# A Nanobody on the Helical Face of a *Vibrio* Antirestriction Protein

The target was an antirestriction protein from *Vibrio*, possibly one domain of it; such proteins help incoming DNA escape a host's restriction enzymes. The binder was a nanobody, numbered sequentially along its chain.

Target sequence: MIVPSKDRLDFLPSMCGTKKSNFNLFEANLYRLAENKITGYSGSYWEFCKHETSIGTAYWLYPNLGDVELTQADNWFHEVVKDETAGIALSLMMLNLFIWYWHDKQDSELQRHYQNRYDALREYALTRSDADTIFRFLD

Starting nanobody: EVQLVESGGGLVQAGGSLRLFCAASGFTFDDYFMAWLRQAPGKRREWVALISPSGRTLYADSVKDRFTISRDNAKNTVSLQMNSLKPEDTAIYFCARAELLYFDLWGQGTQVTVSS

Predicted starting complex, target first:
Amino acid sequence: MIVPSKDRLDFLPSMCGTKKSNFNLFEANLYRLAENKITGYSGSYWEFCKHETSIGTAYWLYPNLGDVELTQADNWFHEVVKDETAGIALSLMMLNLFIWYWHDKQDSELQRHYQNRYDALREYALTRSDADTIFRFLD
Amino acid sequence: EVQLVESGGGLVQAGGSLRLFCAASGFTFDDYFMAWLRQAPGKRREWVALISPSGRTLYADSVKDRFTISRDNAKNTVSLQMNSLKPEDTAIYFCARAELLYFDLWGQGTQVTVSS
Repeated sequence: MIVPSKDRLDFLPSMCGTKKSNFNLFEANLYRLAENKITGYSGSYWEFCKHETSIGTAYWLYPNLGDVELTQADNWFHEVVKDETAGIALSLMMLNLFIWYWHDKQDSELQRHYQNRYDALREYALTRSDADTIFRFLD
Repeated sequence: EVQLVESGGGLVQAGGSLRLFCAASGFTFDDYFMAWLRQAPGKRREWVALISPSGRTLYADSVKDRFTISRDNAKNTVSLQMNSLKPEDTAIYFCARAELLYFDLWGQGTQVTVSS
């Protein structure tokens, strides 16, 4: 479910923790990851999305670009996919990187927060029709 | 004074190897992710390799399995071993201090030129 404009201010604090520097850092890193993984990416409007699961709210972002060419050399992934498919894949990758970021900073509270966000989004992603594509990218 | 100073750049033939070094000073080196970025003529600066305080690494797809980032926390240095070099690796290479893929400090850069 796409988050309405009026609720966008609450999205990043819910996904990334309430401290402004934390969610600004998440966004900056997500856009850098998009530049690396999406062919020809030069910026876009990003949709904010959420879905309730049995283990918490899944949060993700996707670039509003339509079909995109998504690449991951580690597992020979190179496919044209829908923008939301790419968004979920990149959101999961970024959440996982932030688990390790806060582990290295020795902040167990934030590490646990990002683990919870990762687990909820992974649970949701497994229910999707494009799950196979998402998890082949992340493999 | 907070500084990053790169060295080790030069001219190398395609298929060759080169090792870059970065000396850091003026901050608590062990607390930061460190990175290498590069900028080819007429292109945007792009990240190449990242290393966490604990030694976990991340590579851009274009250099995966050819480049190896490492750090020596006792000497406050980070290095980049570049193998199987290609002409498209020609760029100015920058050492950077980072928070994951977000970079808040860069050195002056060192030129790497790969001839065919």

The nanobody covered a mostly helical surface. Its middle was greasy and aromatic, with target residues Leu25, Ala28, Leu33, Leu97, Phe98, Trp100 and Tyr101. Charged residues lay around them: Arg32, Lys37, Asp74, Asp104 and Lys105.

In the starting design, CDR3 residues Glu99 to Tyr102 lay on the greasy middle, while CDR1 and CDR2 reached Trp100, Tyr101, Asp104 and Lys105. From the framework, Trp47 packed on Asn36, Asp61 paired with Lys37, and Lys64 paired with Asp74.

Structures and binding effects here are all computed, not measured: each effect is a call based on how a structure prediction model scored the interface. Each mutant was compared with the running best, which at first was the starting design.

## 1. E99F and L101T

Both replacements fell in CDR3. The binder's Glu99 packed on target Leu25 and Tyr101, hydrogen-bonded to Tyr101, and made a backbone hydrogen bond to Asn29. Leu101 packed on Arg32 and Leu33, and its backbone also bonded to Asn29.

Carrying E99F and L101T, the binder was predicted to form a far weaker interaction with the target than the running best, which stayed unchanged. The model could not place this mutant reliably, so there were no new contacts to read. Threonine is smaller and more polar than leucine, so it may have covered Leu33 poorly, but the pair was not separated.

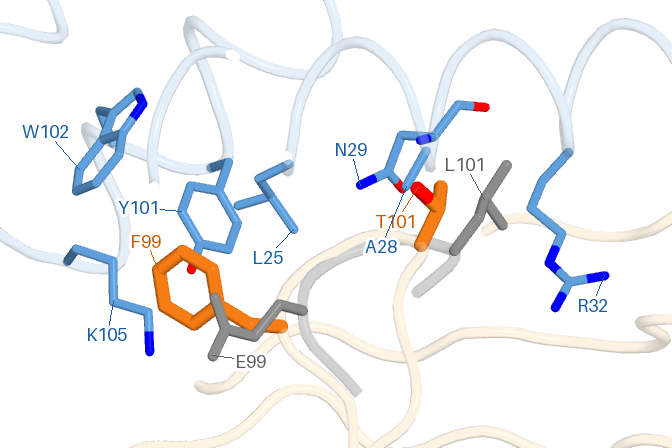
E99F and L101T laid onto the earlier design's pose, near target Leu25, Asn29, Arg32 and Tyr101; old side chains are gray, new ones orange and target residues blue. In every panel, a dashed line is a polar contact in that particular model; the discussion ignores those that don't recur across predictions.

## 2. S52E and S54N

These CDR2 replacements changed two serines, Ser52 and Ser54, that each hydrogen-bonded to target Asp104.

S52E with S54N was expected to weaken binding severely, and the running best stood. Again no trustworthy arrangement emerged. Glu52 would have brought a negative charge towards the negative Asp104, so repulsion is a plausible contributor.

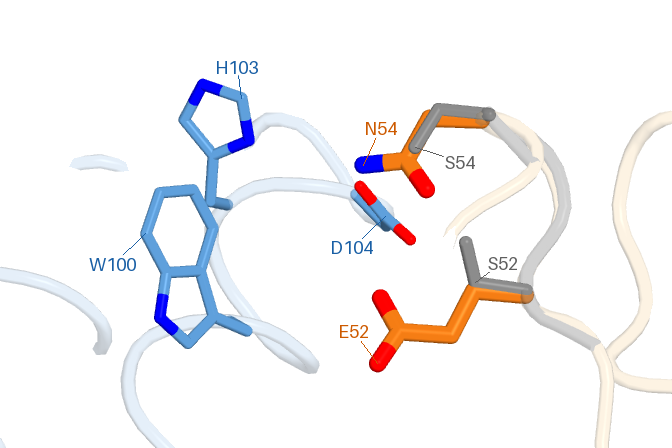
S52E and S54N laid onto the earlier design's pose, with target Trp100, His103 and Asp104.

## 3. D31S and L100I

In CDR1, Asp31 made a backbone hydrogen bond to target Lys105. In CDR3, Leu100 packed on Asn29, Leu97, Phe98 and Tyr101.

The D31S, L100I variant was predicted to lose affinity for the target, so neither replacement was kept. Yet Ser31 kept the backbone bond and Ile100 touched the same four residues. The contacts do not explain the loss.

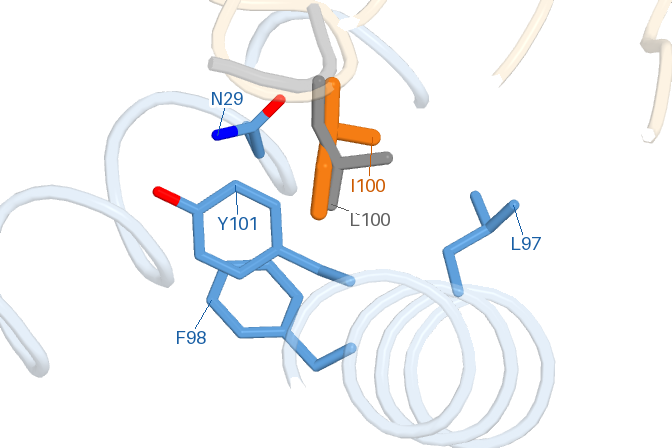
L100I beside target Asn29, Leu97, Phe98 and Tyr101.

## 4. F33Y and R56W

Phe33, in CDR1, packed on target Tyr101. Arg56, in CDR2, packed on Trp100.

Following F33Y and R56W, the target was predicted to be bound better than by the running best, and both replacements were carried forward. Tyr33 still packed on Tyr101 and gained a hydrogen bond to Asp104, while Ser52 lost its own bond there. Trp56 lay on both Leu97 and Trp100. Its broad aromatic surface may have suited these greasy neighbors better than a charged arginine, though the two replacements were not tested apart.

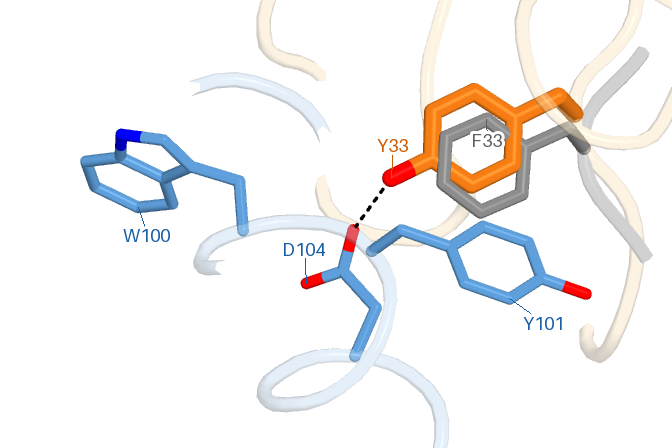
F33Y near target Trp100, Tyr101 and Asp104.

## 5. S52W and L100G

Ser52 now made only slight contact with target Asp104. Leu100 still packed on Asn29, Leu97, Phe98 and Tyr101.

Flag on S52W and L100G: possible affinity loss, and a large one by prediction. The running best did not change. The complex could not be modelled with confidence. Glycine has no side chain to cover the greasy surface that Leu100 filled, which may have contributed; the share due to Trp52 is unknown.

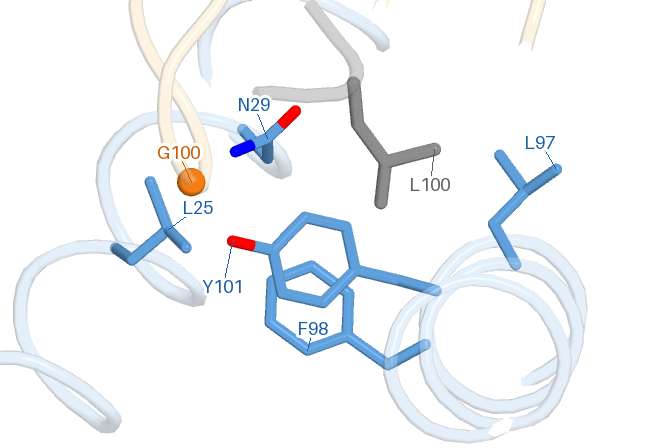
L100G laid onto the earlier design's pose, with target Leu25, Asn29, Leu97, Phe98 and Tyr101.

## 6. P53I and F103D

Pro53, in CDR2, grazed target Asp104, and Phe103, in CDR3, grazed Arg32.

With P53I and F103D, the binder was predicted to rank above the running best, and both replacements were carried forward. Ile53 packed on Asp104 and Lys105, and Asp103 formed a salt bridge with Arg32. Elsewhere, Tyr33 now also packed on Asp104 and Leu100 on Met94. Glu99 lost its side-chain links to Tyr101 and Lys105, and Tyr102 lost Leu25. The opposite charges of Asp103 and Arg32 offer a likely reason, but Ile53 may have helped as much.

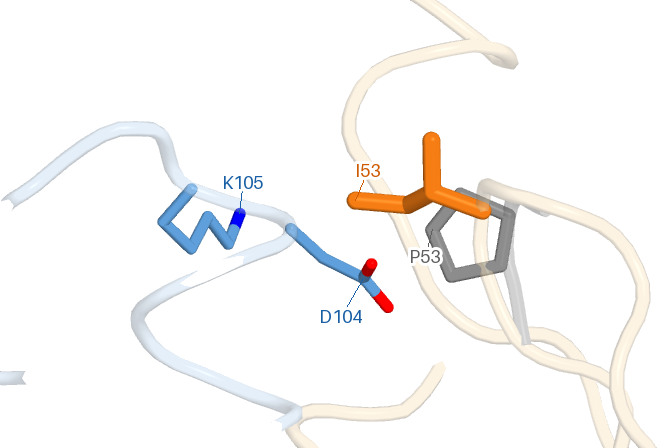
P53I beside target Asp104 and Lys105.

## 7. S52T and L101G

Ser52 still touched target Asp104 only lightly. Leu101 packed on Leu33 and held Asn29 through a backbone hydrogen bond.

Carrying S52T and L101G, the binder was predicted to form a far weaker interaction than the running best, which was retained. No dependable pose was found. Gly101 would leave Leu33 without its greasy partner, a possible cause, though S52T was not ruled out.

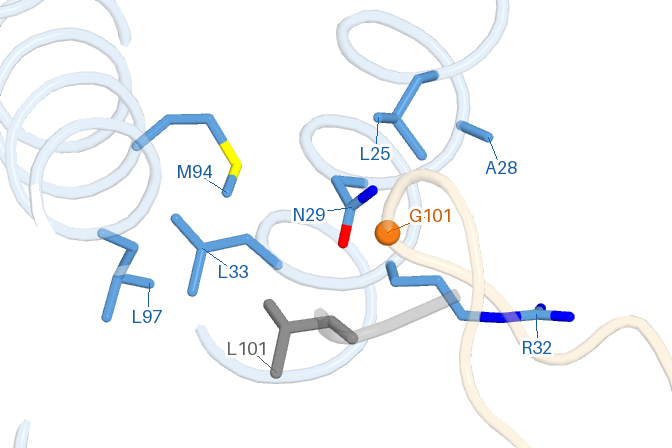
L101G laid onto the earlier design's pose, near target Asn29, Arg32, Leu33 and Leu97.

## 8. L100G and Y102L

Leu100 now packed on target Asn29, Met94, Leu97, Phe98 and Tyr101. Its CDR3 neighbor Tyr102 packed on Ala28 and made a backbone hydrogen bond to Asn29.

L100G with Y102L was expected to weaken binding, and the running best held. Gly100 kept only light contact with Asn29 and Tyr101. Leu102 packed on Ala28, Asn29 and Arg32 but lost the backbone bond. The missing side chain at 100 probably mattered, though Y102L may have added to the loss.

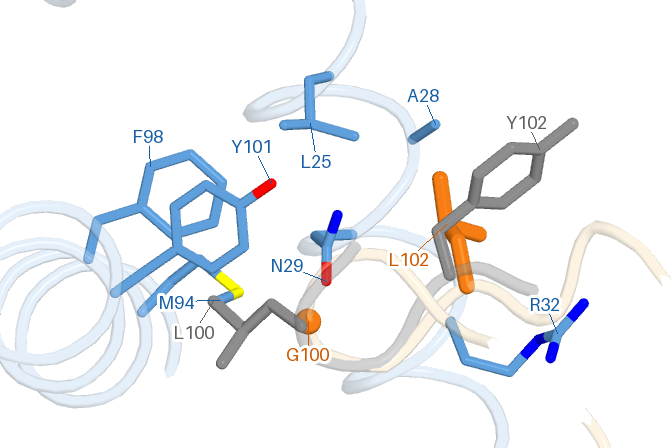
Y102L and L100G near target Ala28, Asn29, Arg32, Phe98 and Tyr101.

## 9. Y33R and E99D

Tyr33 packed on target Tyr101 and Asp104 and hydrogen-bonded to Asp104. Glu99 packed on Leu25 and Tyr101, with a backbone bond to Asn29.

The Y33R, E99D variant was predicted to lose a great deal of affinity, leaving the running best in place. The model settled on no clear pose. Arginine lacks the aromatic ring that lay on Tyr101, and aspartate is shorter than glutamate; either change could have hurt.

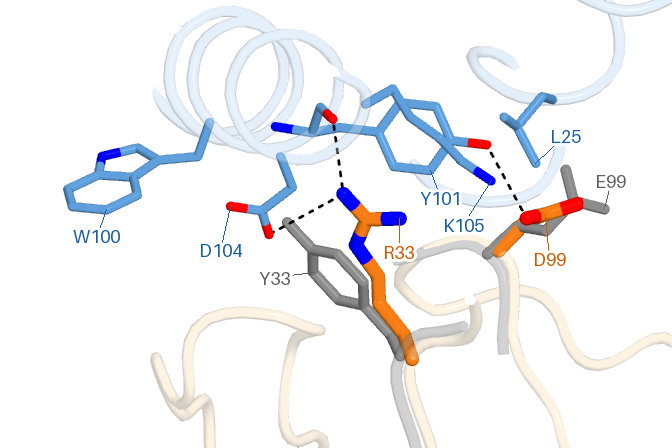
E99D and Y33R near target Leu25, Trp100, Tyr101, Asp104 and Lys105.

## 10. S52Q and I53L

These CDR2 neighbors differed in their grip: Ser52 brushed target Asp104, while Ile53 packed on Asp104 and Lys105.

Following S52Q and I53L, the target was predicted to be bound far worse than by the running best, so both were dropped. Gln52 still only brushed Asp104, and Leu53 lost Lys105. Trp56 no longer packed on Trp100, nor Glu99 on Tyr101. The lost aromatic contact at Trp100 may account for part of the drop, but not for which replacement caused it.

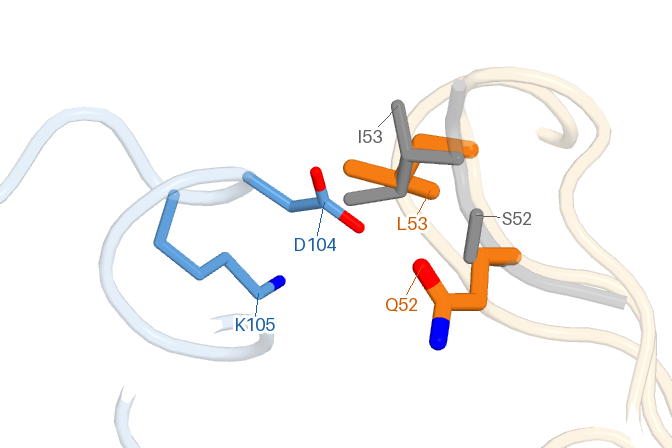
I53L and S52Q beside target Asp104 and Lys105.

## 11. L58V and Y102W

Leu58, in CDR2, had no steady contact with the target. Tyr102 packed on Ala28, with its backbone bonded to Asn29.

Flag on L58V and Y102W: possible affinity loss by prediction, and the running best remained. Val58 still made no steady contact. Trp102 kept both of Tyr102's contacts and added Leu25. The contacts therefore do not explain the result.

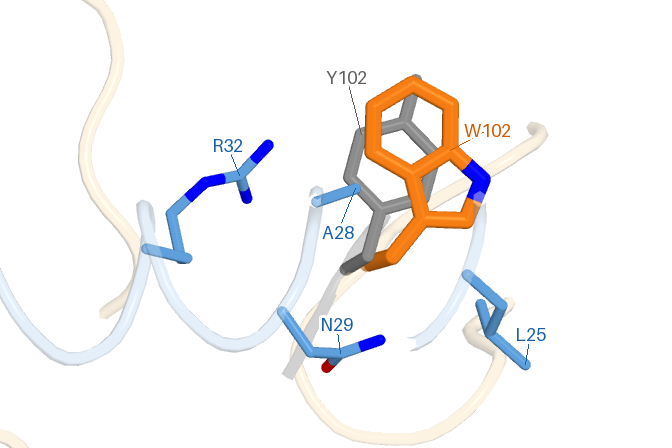
Y102W near target Leu25, Ala28, Asn29 and Arg32.

## 12. Y33L and W56Q

Tyr33 packed on target Tyr101 and Asp104 and hydrogen-bonded to Asp104. Trp56 packed on Leu97 and Trp100.

With Y33L and W56Q, the binder was predicted to rank far below the running best, and neither was kept. Leu33 packed on Trp100 and Tyr101 but lost Asp104. Gln56 packed on and hydrogen-bonded to Trp100 but lost Leu97. Ile53 and Ser54 gained backbone bonds to Asp104, while Glu99 stopped packing on Tyr101. Losing two aromatic side chains from an aromatic patch is the likeliest reason.

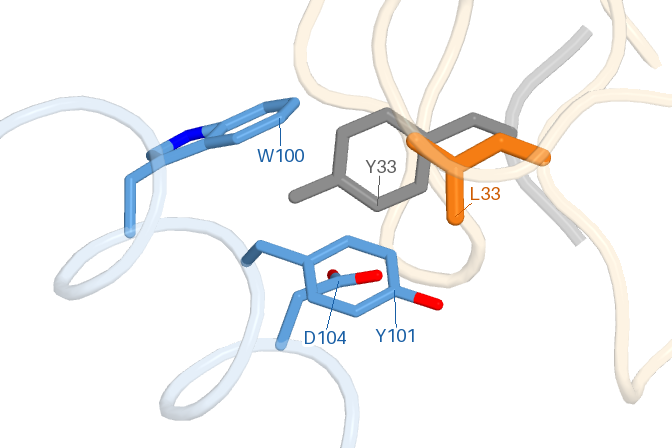
Y33L near target Trp100, Tyr101 and Asp104.

## 13. Y33R and L101F

Here Tyr33, with its contacts to target Tyr101 and Asp104, was changed alongside Leu101, which packed on Leu33 and bonded to Asn29 through its backbone.

Carrying Y33R and L101F, the binder was predicted to form a far weaker interaction than the running best, which stayed as it was. No pose could be trusted. Phenylalanine is greasy like leucine but bulkier, so it may have fitted badly; Y33R could equally be to blame.

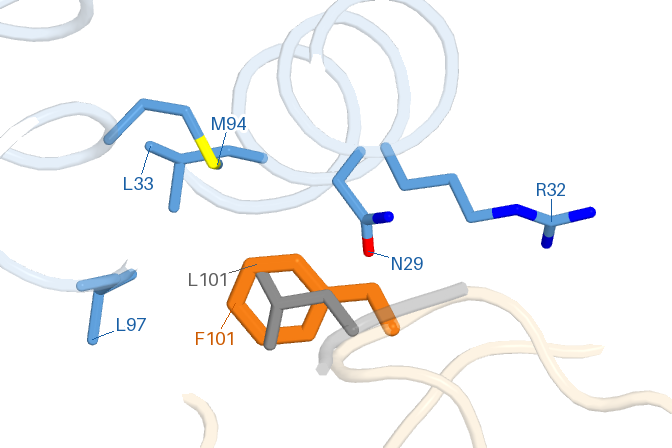
L101F near target Asn29, Arg32, Leu33, Met94 and Leu97.

## 14. D31S and Y33F

Asp31 held target Lys105 through its backbone, and Tyr33 kept its packing on Tyr101 and Asp104 and its hydrogen bond to Asp104.

D31S with Y33F was expected to leave binding about as it was, so the running best was not replaced. Ser31 kept the backbone bond. Phe33 kept the packing but lost the hydrogen bond. Ser52 and the backbones of Ile53 and Ser54 gained bonds to Asp104, while Trp47 lost Asn36. The new bonds may have offset the missing hydroxyl.

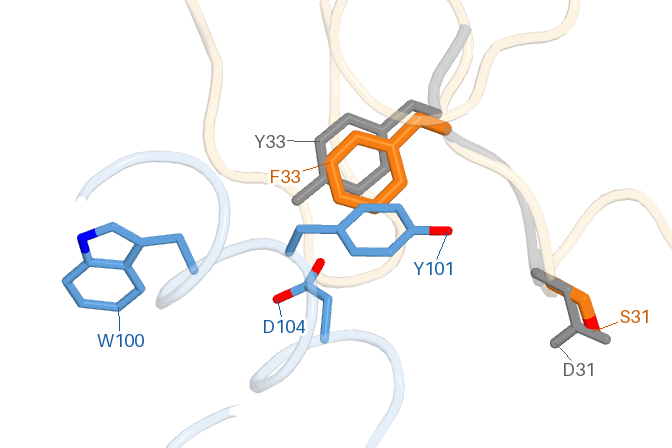
Y33F and D31S near target Trp100, Tyr101 and Asp104.

## 15. D31Q and E99T

Asp31 again offered its backbone bond to target Lys105. Glu99 packed on Leu25 and Tyr101 and bonded to Asn29 through its backbone.

The D31Q, E99T variant was predicted to lose a great deal of affinity, and the running best stood. Gln31 and Thr99 kept all of those contacts, but the whole pose shifted, and Ile53 lost Lys105 and Leu100 lost Met94. These small losses do not fully explain so large a drop.

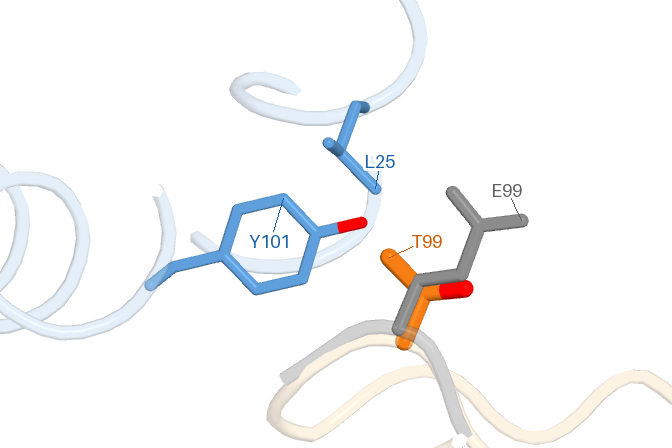
E99T beside target Leu25 and Tyr101.

## 16. E99D and L100K

Glu99 held the same contacts with target Leu25, Tyr101 and Asn29. Leu100 packed on Asn29, Met94, Leu97, Phe98 and Tyr101.

Following E99D and L100K, the target was predicted to be bound far worse than by the running best, which was left unaltered. No reliable pose was obtained. Lys100 would set a positive charge among greasy side chains, a likely penalty, though E99D may have contributed.

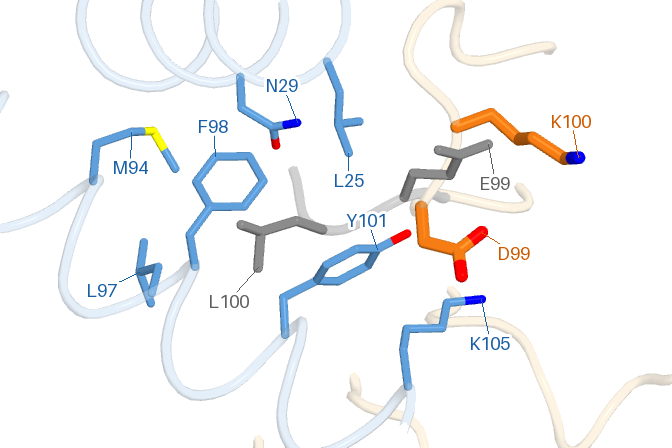
L100K and E99D laid onto the earlier design's pose, near target Asn29, Met94, Leu97, Phe98 and Tyr101.

## The best design overall

The overall best was the mutant from section 6, carrying F33Y, P53I, R56W and F103D. It was predicted to bind far better than the starting design, with moderate confidence in its modelled interface.

Final nanobody: EVQLVESGGGLVQAGGSLRLFCAASGFTFDDYYMAWLRQAPGKRREWVALISISGWTLYADSVKDRFTISRDNAKNTVSLQMNSLKPEDTAIYFCARAELLYDDLWGQGTQVTVSS

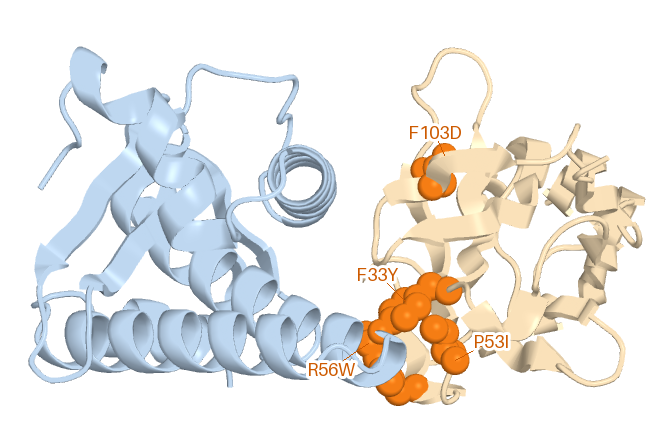
The whole final complex, with the target pale blue, the binder pale orange, and the side chains that differ from the start shown as orange spheres.

## What this target wants from a binder

The predictions favor a greasy CDR3 core. Leucine at 100 suits Met94, Leu97 and Phe98; isoleucine, glycine and lysine there all appeared in weaker mutants. Leucine at 101 suits Leu33, and threonine, glycine and phenylalanine all came with large losses. Glutamate at 99 and tyrosine at 102 also look best kept, though the contacts do not fully show why. Every one of these replacements was tested with a partner, so their separate effects remain uncertain.

Facing Trp100 and Tyr101, the predictions favor aromatic side chains: tyrosine or phenylalanine at 33, and tryptophan at 56. Arginine or leucine at 33 is best avoided, as is glutamine at 56. At 53, isoleucine reaches Asp104 and Lys105. At 52, a small serine is the safer choice, since glutamate, tryptophan, threonine and glutamine all appeared in much weaker mutants. Position 31 seems more tolerant, because its contact comes from the backbone.

At the charged rim, aspartate at 103 suits Arg32. Framework residues Arg44, Trp47, Asp61 and Lys64 meet Tyr41, Asn36, Ala73 and Asp74 in the final model; they were never varied, so keeping them is a cautious default rather than a tested lesson.